# Redesigning a minibinder against Shewanella CutA

A loop tyrosine, flanked by a proline and a glutamate, marked this site on the divalent-cation tolerance protein CutA from Shewanella. An 85-residue minibinder met the site with its first two helices.

Target sequence: MQPEYLMVITTCPDHDCAQRIASALVQAKLAACVQIVSPVTSVYHWQEQVCQETEYPLHIKCQAKHYQQLQQELQNLHPYEVPQIVAVPLTYGLPAYFDWIKDTTQP

Starting binder: SGEALRRLRRQLELLEEYLEEVKRHDDPAYQERMLRRMMRKLERMMKELVEGADVEGDEEARELFERMMELFEEMMELLEEVLRR

Backbone model:
Amino acid sequence: MQPEYLMVITTCPDHDCAQRIASALVQAKLAACVQIVSPVTSVYHWQEQVCQETEYPLHIKCQAKHYQQLQQELQNLHPYEVPQIVAVPLTYGLPAYFDWIKDTTQP
Amino acid sequence: SGEALRRLRRQLELLEEYLEEVKRHDDPAYQERMLRRMMRKLERMMKELVEGADVEGDEEARELFERMMELFEEMMELLEEVLRR
Repeated sequence: MQPEYLMVITTCPDHDCAQRIASALVQAKLAACVQIVSPVTSVYHWQEQVCQETEYPLHIKCQAKHYQQLQQELQNLHPYEVPQIVAVPLTYGLPAYFDWIKDTTQP
Repeated sequence: SGEALRRLRRQLELLEEYLEEVKRHDDPAYQERMLRRMMRKLERMMKELVEGADVEGDEEARELFERMMELFEEMMELLEEVLRR
């Protein structure tokens, strides 16, 4: 069974970027809600070194049927060539909340 | 196509805004990482434009490519300045 609703996650290099992307996705009706999360420390390999940087995660609530369009818009807006874009299914949720996601996402 | 050109123009305008934010940042390590990432994205955008449009014959595509090259040169100059610190 394929999920009907997703939480999509991306990370931004600063708060202004996070606000720009969050606002654009909601205005385009691709996302019902975007939470700009408190900054995290990302630890990763880059140029054979372990690096750390502060990033701002976005938790994006949407319908699965719009995922490809949402992914493309994230790629358009993000300053990186290959930004983190992943999705998790929303397997359970308050039915009225899911109805709200459906009603509010009409891109 | 006209849709692809509008998309690339919007992406370029966003990168211009991001560059101004990077210039105002006071951490050279942050500036270096952002500039390198943004330059890679701009390179991909220029490749997409050249592969998808007639840059020599279409005035709009040619103008967009020139703006991309100008931004890339500005990023390179800033990166060189950042690396000298």

All structures and binding effects were predicted by computation, and nothing was measured. Each mutant was built on and compared with the baseline, the best design up to that point. Every replacement was in the binder.

## 1. R10→K + K41→R

R10 in helix 1 formed a salt bridge with target E73. K41 in helix 2 hydrogen-bonded to the backbone of target Q75 and H78 and lay against P79, Y80 and E81. Per the model, binding fell sharply, and the baseline stayed. No reliable pose emerged. Both charges were conserved, so side-chain shape or reach presumably mattered at one or both positions.

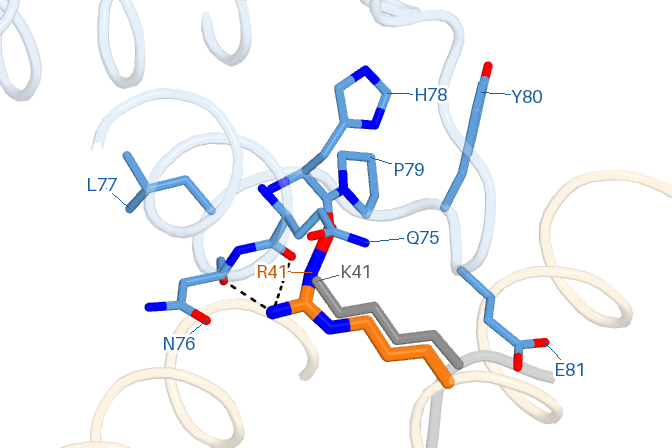
K41→R near target Q75 to E81, with the old side chain gray, the new one orange and target residues blue. Throughout, dashed lines are the polar contacts of just the one model drawn; the text counts only contacts that most of the models share.

## 2. K41→F + R44→Q

K41 bonded to the target backbone, while R44 paired with target E81. The modeled complex suggested much looser binding, and the mutant was dropped. Its placement was uncertain. Phenylalanine cannot donate lysine's hydrogen bonds, and the pair removed positive charge near E81; either could have hurt.

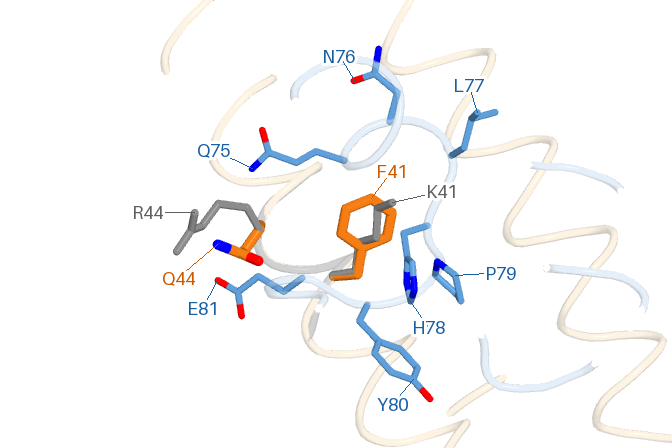
K41→F + R44→Q laid onto the earlier design's pose, beside target Q75 to E81.

## 3. L14→A + E48→R

L14 in helix 1 rested on target L77, and E48 in helix 2 had no consistent target contact. The mutant's predicted grip was tighter, and it became the baseline. A14 still touched L77, and R48 formed a salt bridge with target E81. Reversing the charge near that glutamate plausibly helped, although neither replacement was tested alone.

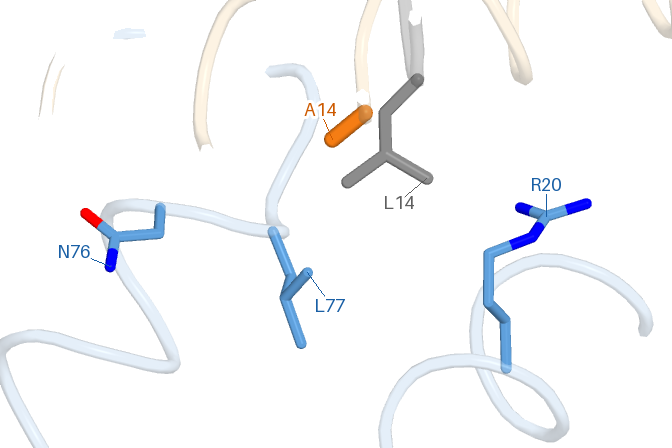
L14→A with target R20, N76 and L77.

## 4. M34→Y + R37→W

In helix 2, M34 sat against target P13 and P79. R37 hydrogen-bonded to target Y44 and Y80 and paired with E53. Per the model, recognition was severely impaired, so neither replacement was kept. The mutant had no dependable pose. Two large rings a helical turn apart may have crowded the interface.

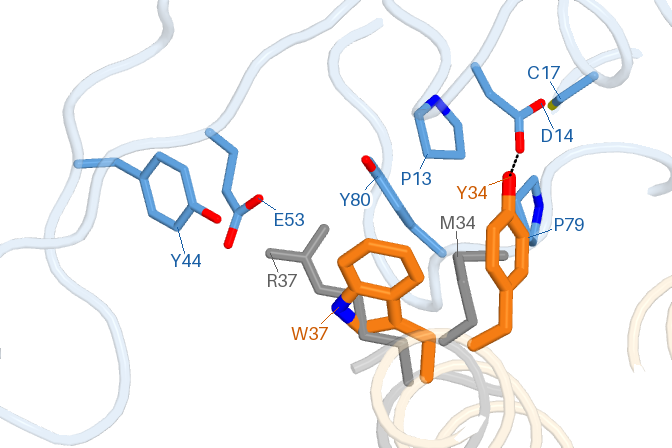
M34→Y + R37→W near target P13, Y44, E53, P79 and Y80.

## 5. Q11→N + E21→K

In helix 1, Q11 lay against target N76 and hydrogen-bonded to it. E21 paired with target R20 but sat near the like charges of D14 and D16. The computed binding verdict was strongly unfavorable, and the baseline held. K21 bridged to both aspartates, but the binder shifted, N11 bonded to the backbone of target N76, and binder R10 lost target E73. The new ion pairs apparently did not offset the disruption.

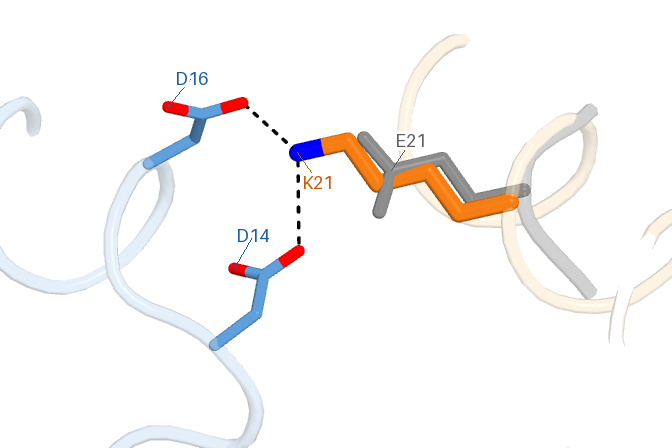
E21→K beside target D14 and D16, with the old binder laid onto the new pose.

## 6. E70→R

E70 in helix 3 made no steady contact with the target. Modeled binding moved neither up nor down to any clear degree, and E70 was retained. R70 found no lasting partner either, which probably explains the indifference to its charge.

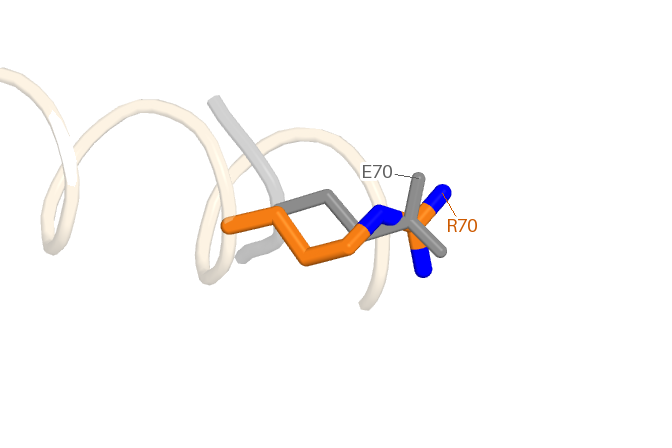
E70→R, with no target residue close enough to be drawn.

## 7. Q11→T + M34→L

Q11 bonded to target N76, and M34 covered target P13 and P79. The modeled complex pointed to far weaker binding, and the pair was discarded. T11 kept the hydrogen bond, and L34 touched both prolines as well as target Y80. Binder R10 no longer nestled against target E73 and N76, but the contacts hardly explained so large a loss.

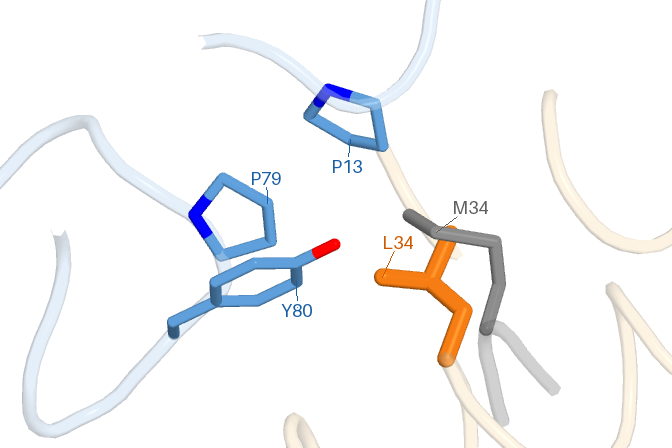
M34→L with target P13, P79 and Y80.

## 8. R10→A + L15→M

R10 lay along target E73 and N76, forming a salt bridge with the former. L15 only grazed target P79. The predicted grip was much looser, leaving the baseline in place. A10 lost its hold on the target, M15 remained marginal, and the pose shifted, parting binder A14 from target L77. Losing arginine's reach and charge seemed the likelier cause.

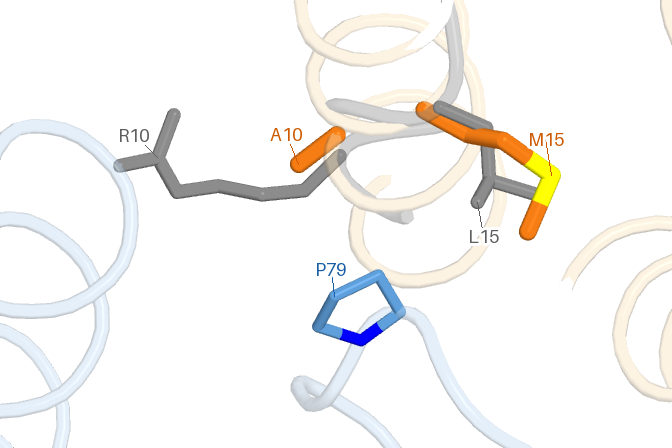
R10→A + L15→M with target P79, the old binder laid onto the new pose.

## 9. Q11→Y + Y30→N

Q11 engaged target N76, while Y30 in helix 2 leaned on target D14 and hydrogen-bonded to it. Per the model, recognition suffered badly, and the mutant was set aside. Y11 spread across target E73, N76 and L77, while binder R10 lost its close fit against E73 and N76. N30 merely brushed target Q52 and E53. The new tyrosine may have gained its contacts at its neighbor's expense.

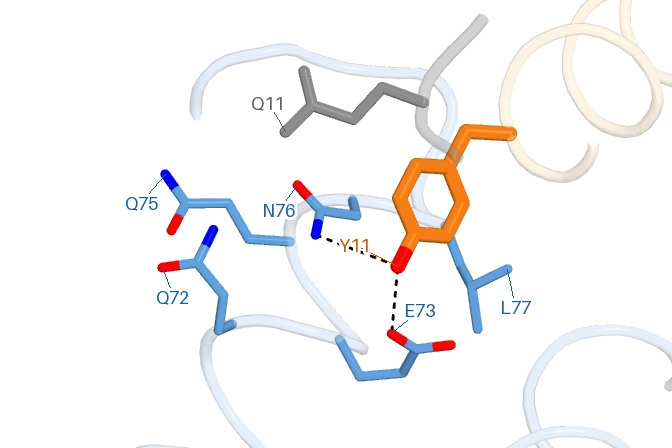
Q11→Y with target Q72, E73, Q75, N76 and L77.

## 10. R7→Y + R37→D

R7 in helix 1 touched target Q72, and R37 linked target Y44, E53 and Y80. The predicted verdict on binding was heavily unfavorable, so both arginines stayed. Y7 still met Q72, whereas D37 touched Y80 without the former polar bonds. An aspartate near target E53 may also have been repelled.

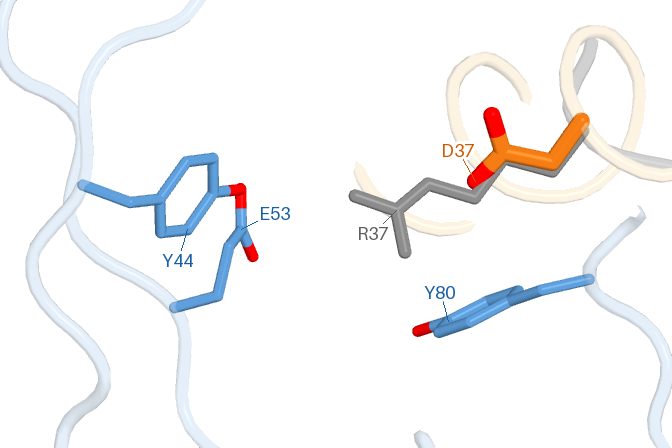
R37→D with target Y44, E53 and Y80.

## 11. Q11→Y + K41→T

Q11 bonded to target N76, and K41 to the backbone of target Q75 and H78. Modeled binding dropped steeply, and the baseline was unchanged. As in the earlier mutants lacking K41, no trustworthy pose was found. Threonine was probably too short to reach that backbone, though Y11 may have contributed.

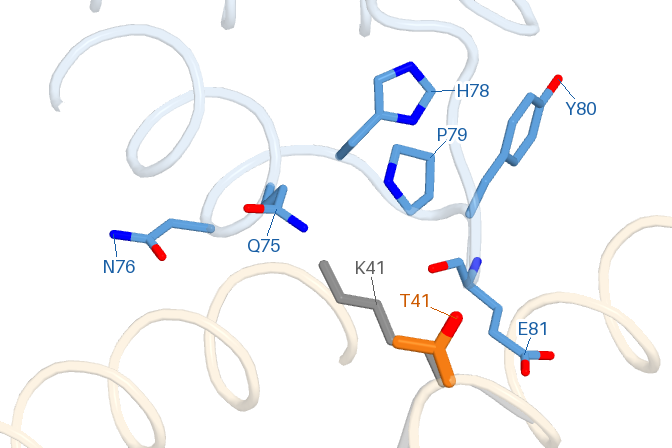
K41→T near target Q75, N76 and H78 to E81.

## 12. Q11→N + E21→F

Q11 hydrogen-bonded to target N76, and E21 paired with target R20 beside D14 and D16. The modeled complex indicated looser binding, and the mutant was not kept. N11 touched N76 without the hydrogen bond. F21 lay on the aspartates but gave up the salt bridge. Either loss could have mattered, although alongside N11, phenylalanine cost less than lysine had.

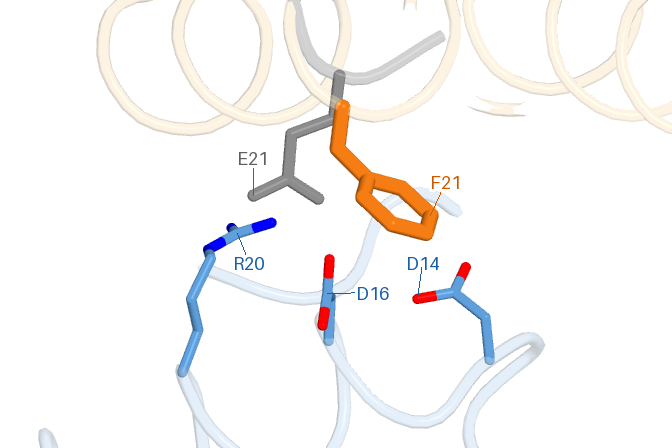
E21→F with target D14, D16 and R20.

## 13. E17→L + Y18→M

In helix 1, E17 by then only skimmed target R20. Y18 lay against target C17, R20 and P79 and hydrogen-bonded to the backbone of L77. The computed grip was tighter, and both replacements entered the baseline. L17 stayed peripheral, M18 kept C17 and P79, and binder K41 regained contact with P79. Flexible methionine may have suited this nonpolar patch well enough to make the hydrogen bond dispensable, but the two effects were not separated.

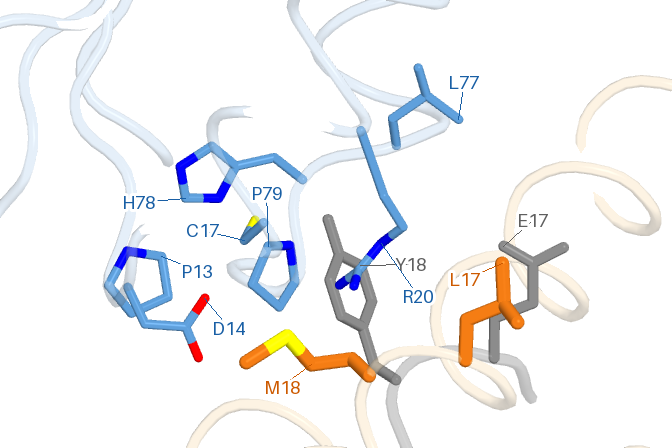
E17→L + Y18→M near target P13, C17, R20, L77 and P79.

## 14. E21→D

E21 bridged to target R20 and pressed on D16, with D14 also close. Per the model, recognition improved, and D21 was carried forward. It kept the salt bridge and remained near both aspartates. Binder L17 settled on target R20, binder M18 reached target P13, and binder R24 paired with target D16, while binder Y30 lost its bond to target D14. The shorter acid probably let helix 1 seat more closely.

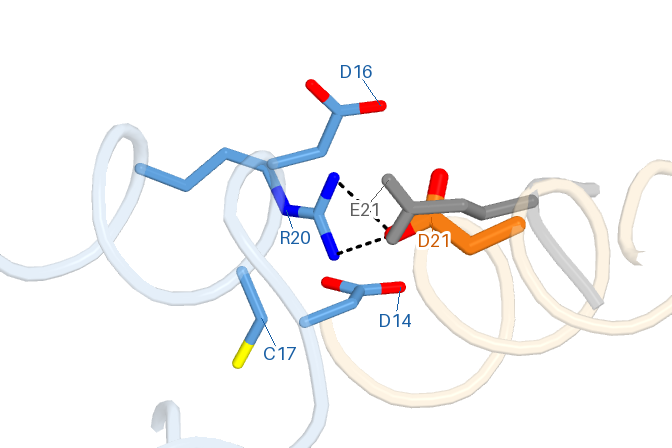
E21→D with target D14, D16, C17 and R20.

## 15. M18→V + R37→L

M18 spanned target P13, C17 and P79, and R37 bonded to target Y44, E53 and Y80. The modeled binding verdict was unfavorable, and the baseline stood. V18 reached only P79, L37 only Y80, and binder R24 lost target D16. Both shorter side chains covered less of the target, a plausible reason for the decline.

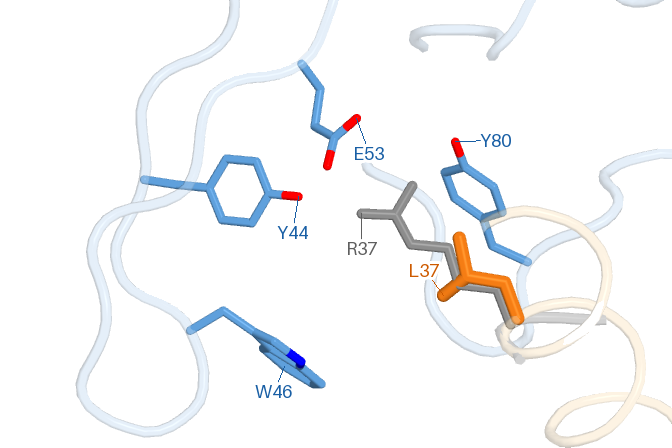
R37→L with target Y44, W46, E53 and Y80.

## 16. Y30→S + M34→T

Y30 now rested on target P13, and M34 on target P13, P79 and Y80. Predicted binding rose, making this mutant the baseline. S30 hydrogen-bonded to target E53, while T34 made only light contact. Binder H25 gained a hydrogen bond to target D14, and binder R33 met target C51. Smaller side chains may have let helix 2 settle differently, even though binder R37 lost its salt bridge to E53 and hydrogen bond to Y80.

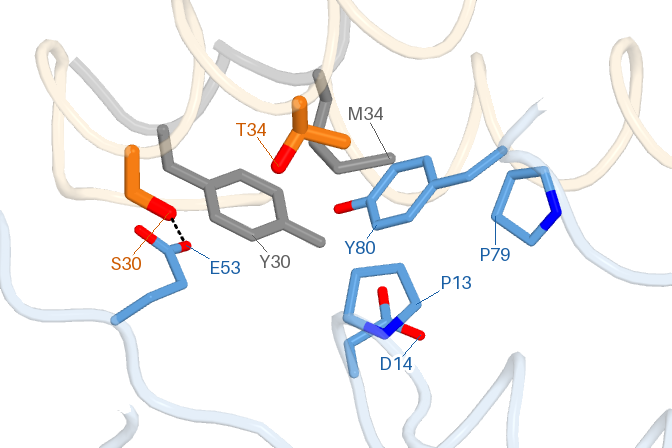
Y30→S + M34→T with target P13, D14, E53, P79 and Y80.

## 17. S30→V + R44→T

S30 hydrogen-bonded to target E53, and R44 lay against target E81. The modeled complex implied much weaker binding, and the pair was rejected. V30 had no stable contact, T44 still touched E81, and binder H25 lost target D14. The missing serine hydroxyl, the reduced positive charge near E81, or both could have been responsible.

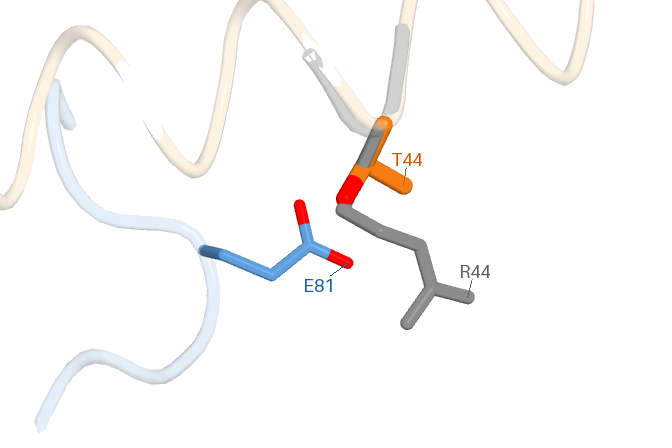
R44→T with target E81.

## The resulting design

Mutant 16 was the best overall, carrying L14→A + E17→L + Y18→M + E21→D + Y30→S + M34→T + E48→R. It was predicted to bind far better than the starting design, with a confidently modeled interface.

Final binder: SGEALRRLRRQLEALELMLEDVKRHDDPASQERTLRRMMRKLERMMKRLVEGADVEGDEEARELFERMMELFEEMMELLEEVLRR

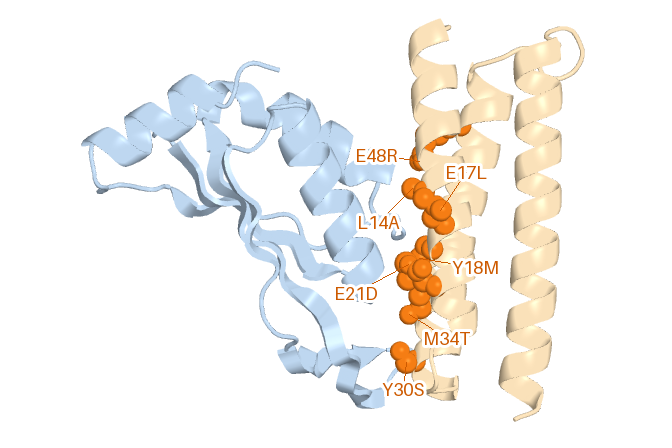
The final complex, with the target pale blue, the binder pale orange and side chains that differ from the start as orange spheres.

## What the target wanted

The predictions favored lysine at binder position 41, bonding to the backbone of target Q75 and H78, with arginines at 44 and 48 beside target E81. On helix 1 they favored R10 against target E73 and Q11 against target N76. Every mutant that replaced R10, Q11, R37, K41 or R44 fared worse, though always with a second replacement present.

Nonpolar contact came from a small residue at binder 14 against target L77 and a flexible methionine at 18 across target P13, C17 and P79. A short acid at binder 21 suited target R20, the only gain traced to a single replacement. On helix 2, small hydroxyl-bearing residues at 30 and 34 did well together near target E53, with binder R33 reaching target W46, C51 and E53 and binder R37 resting on target Y80.

The predictions argued against paired bulky rings at binder 34 and 37, an acid at 37, and new contacts won at the expense of the hold on target E73 and N76.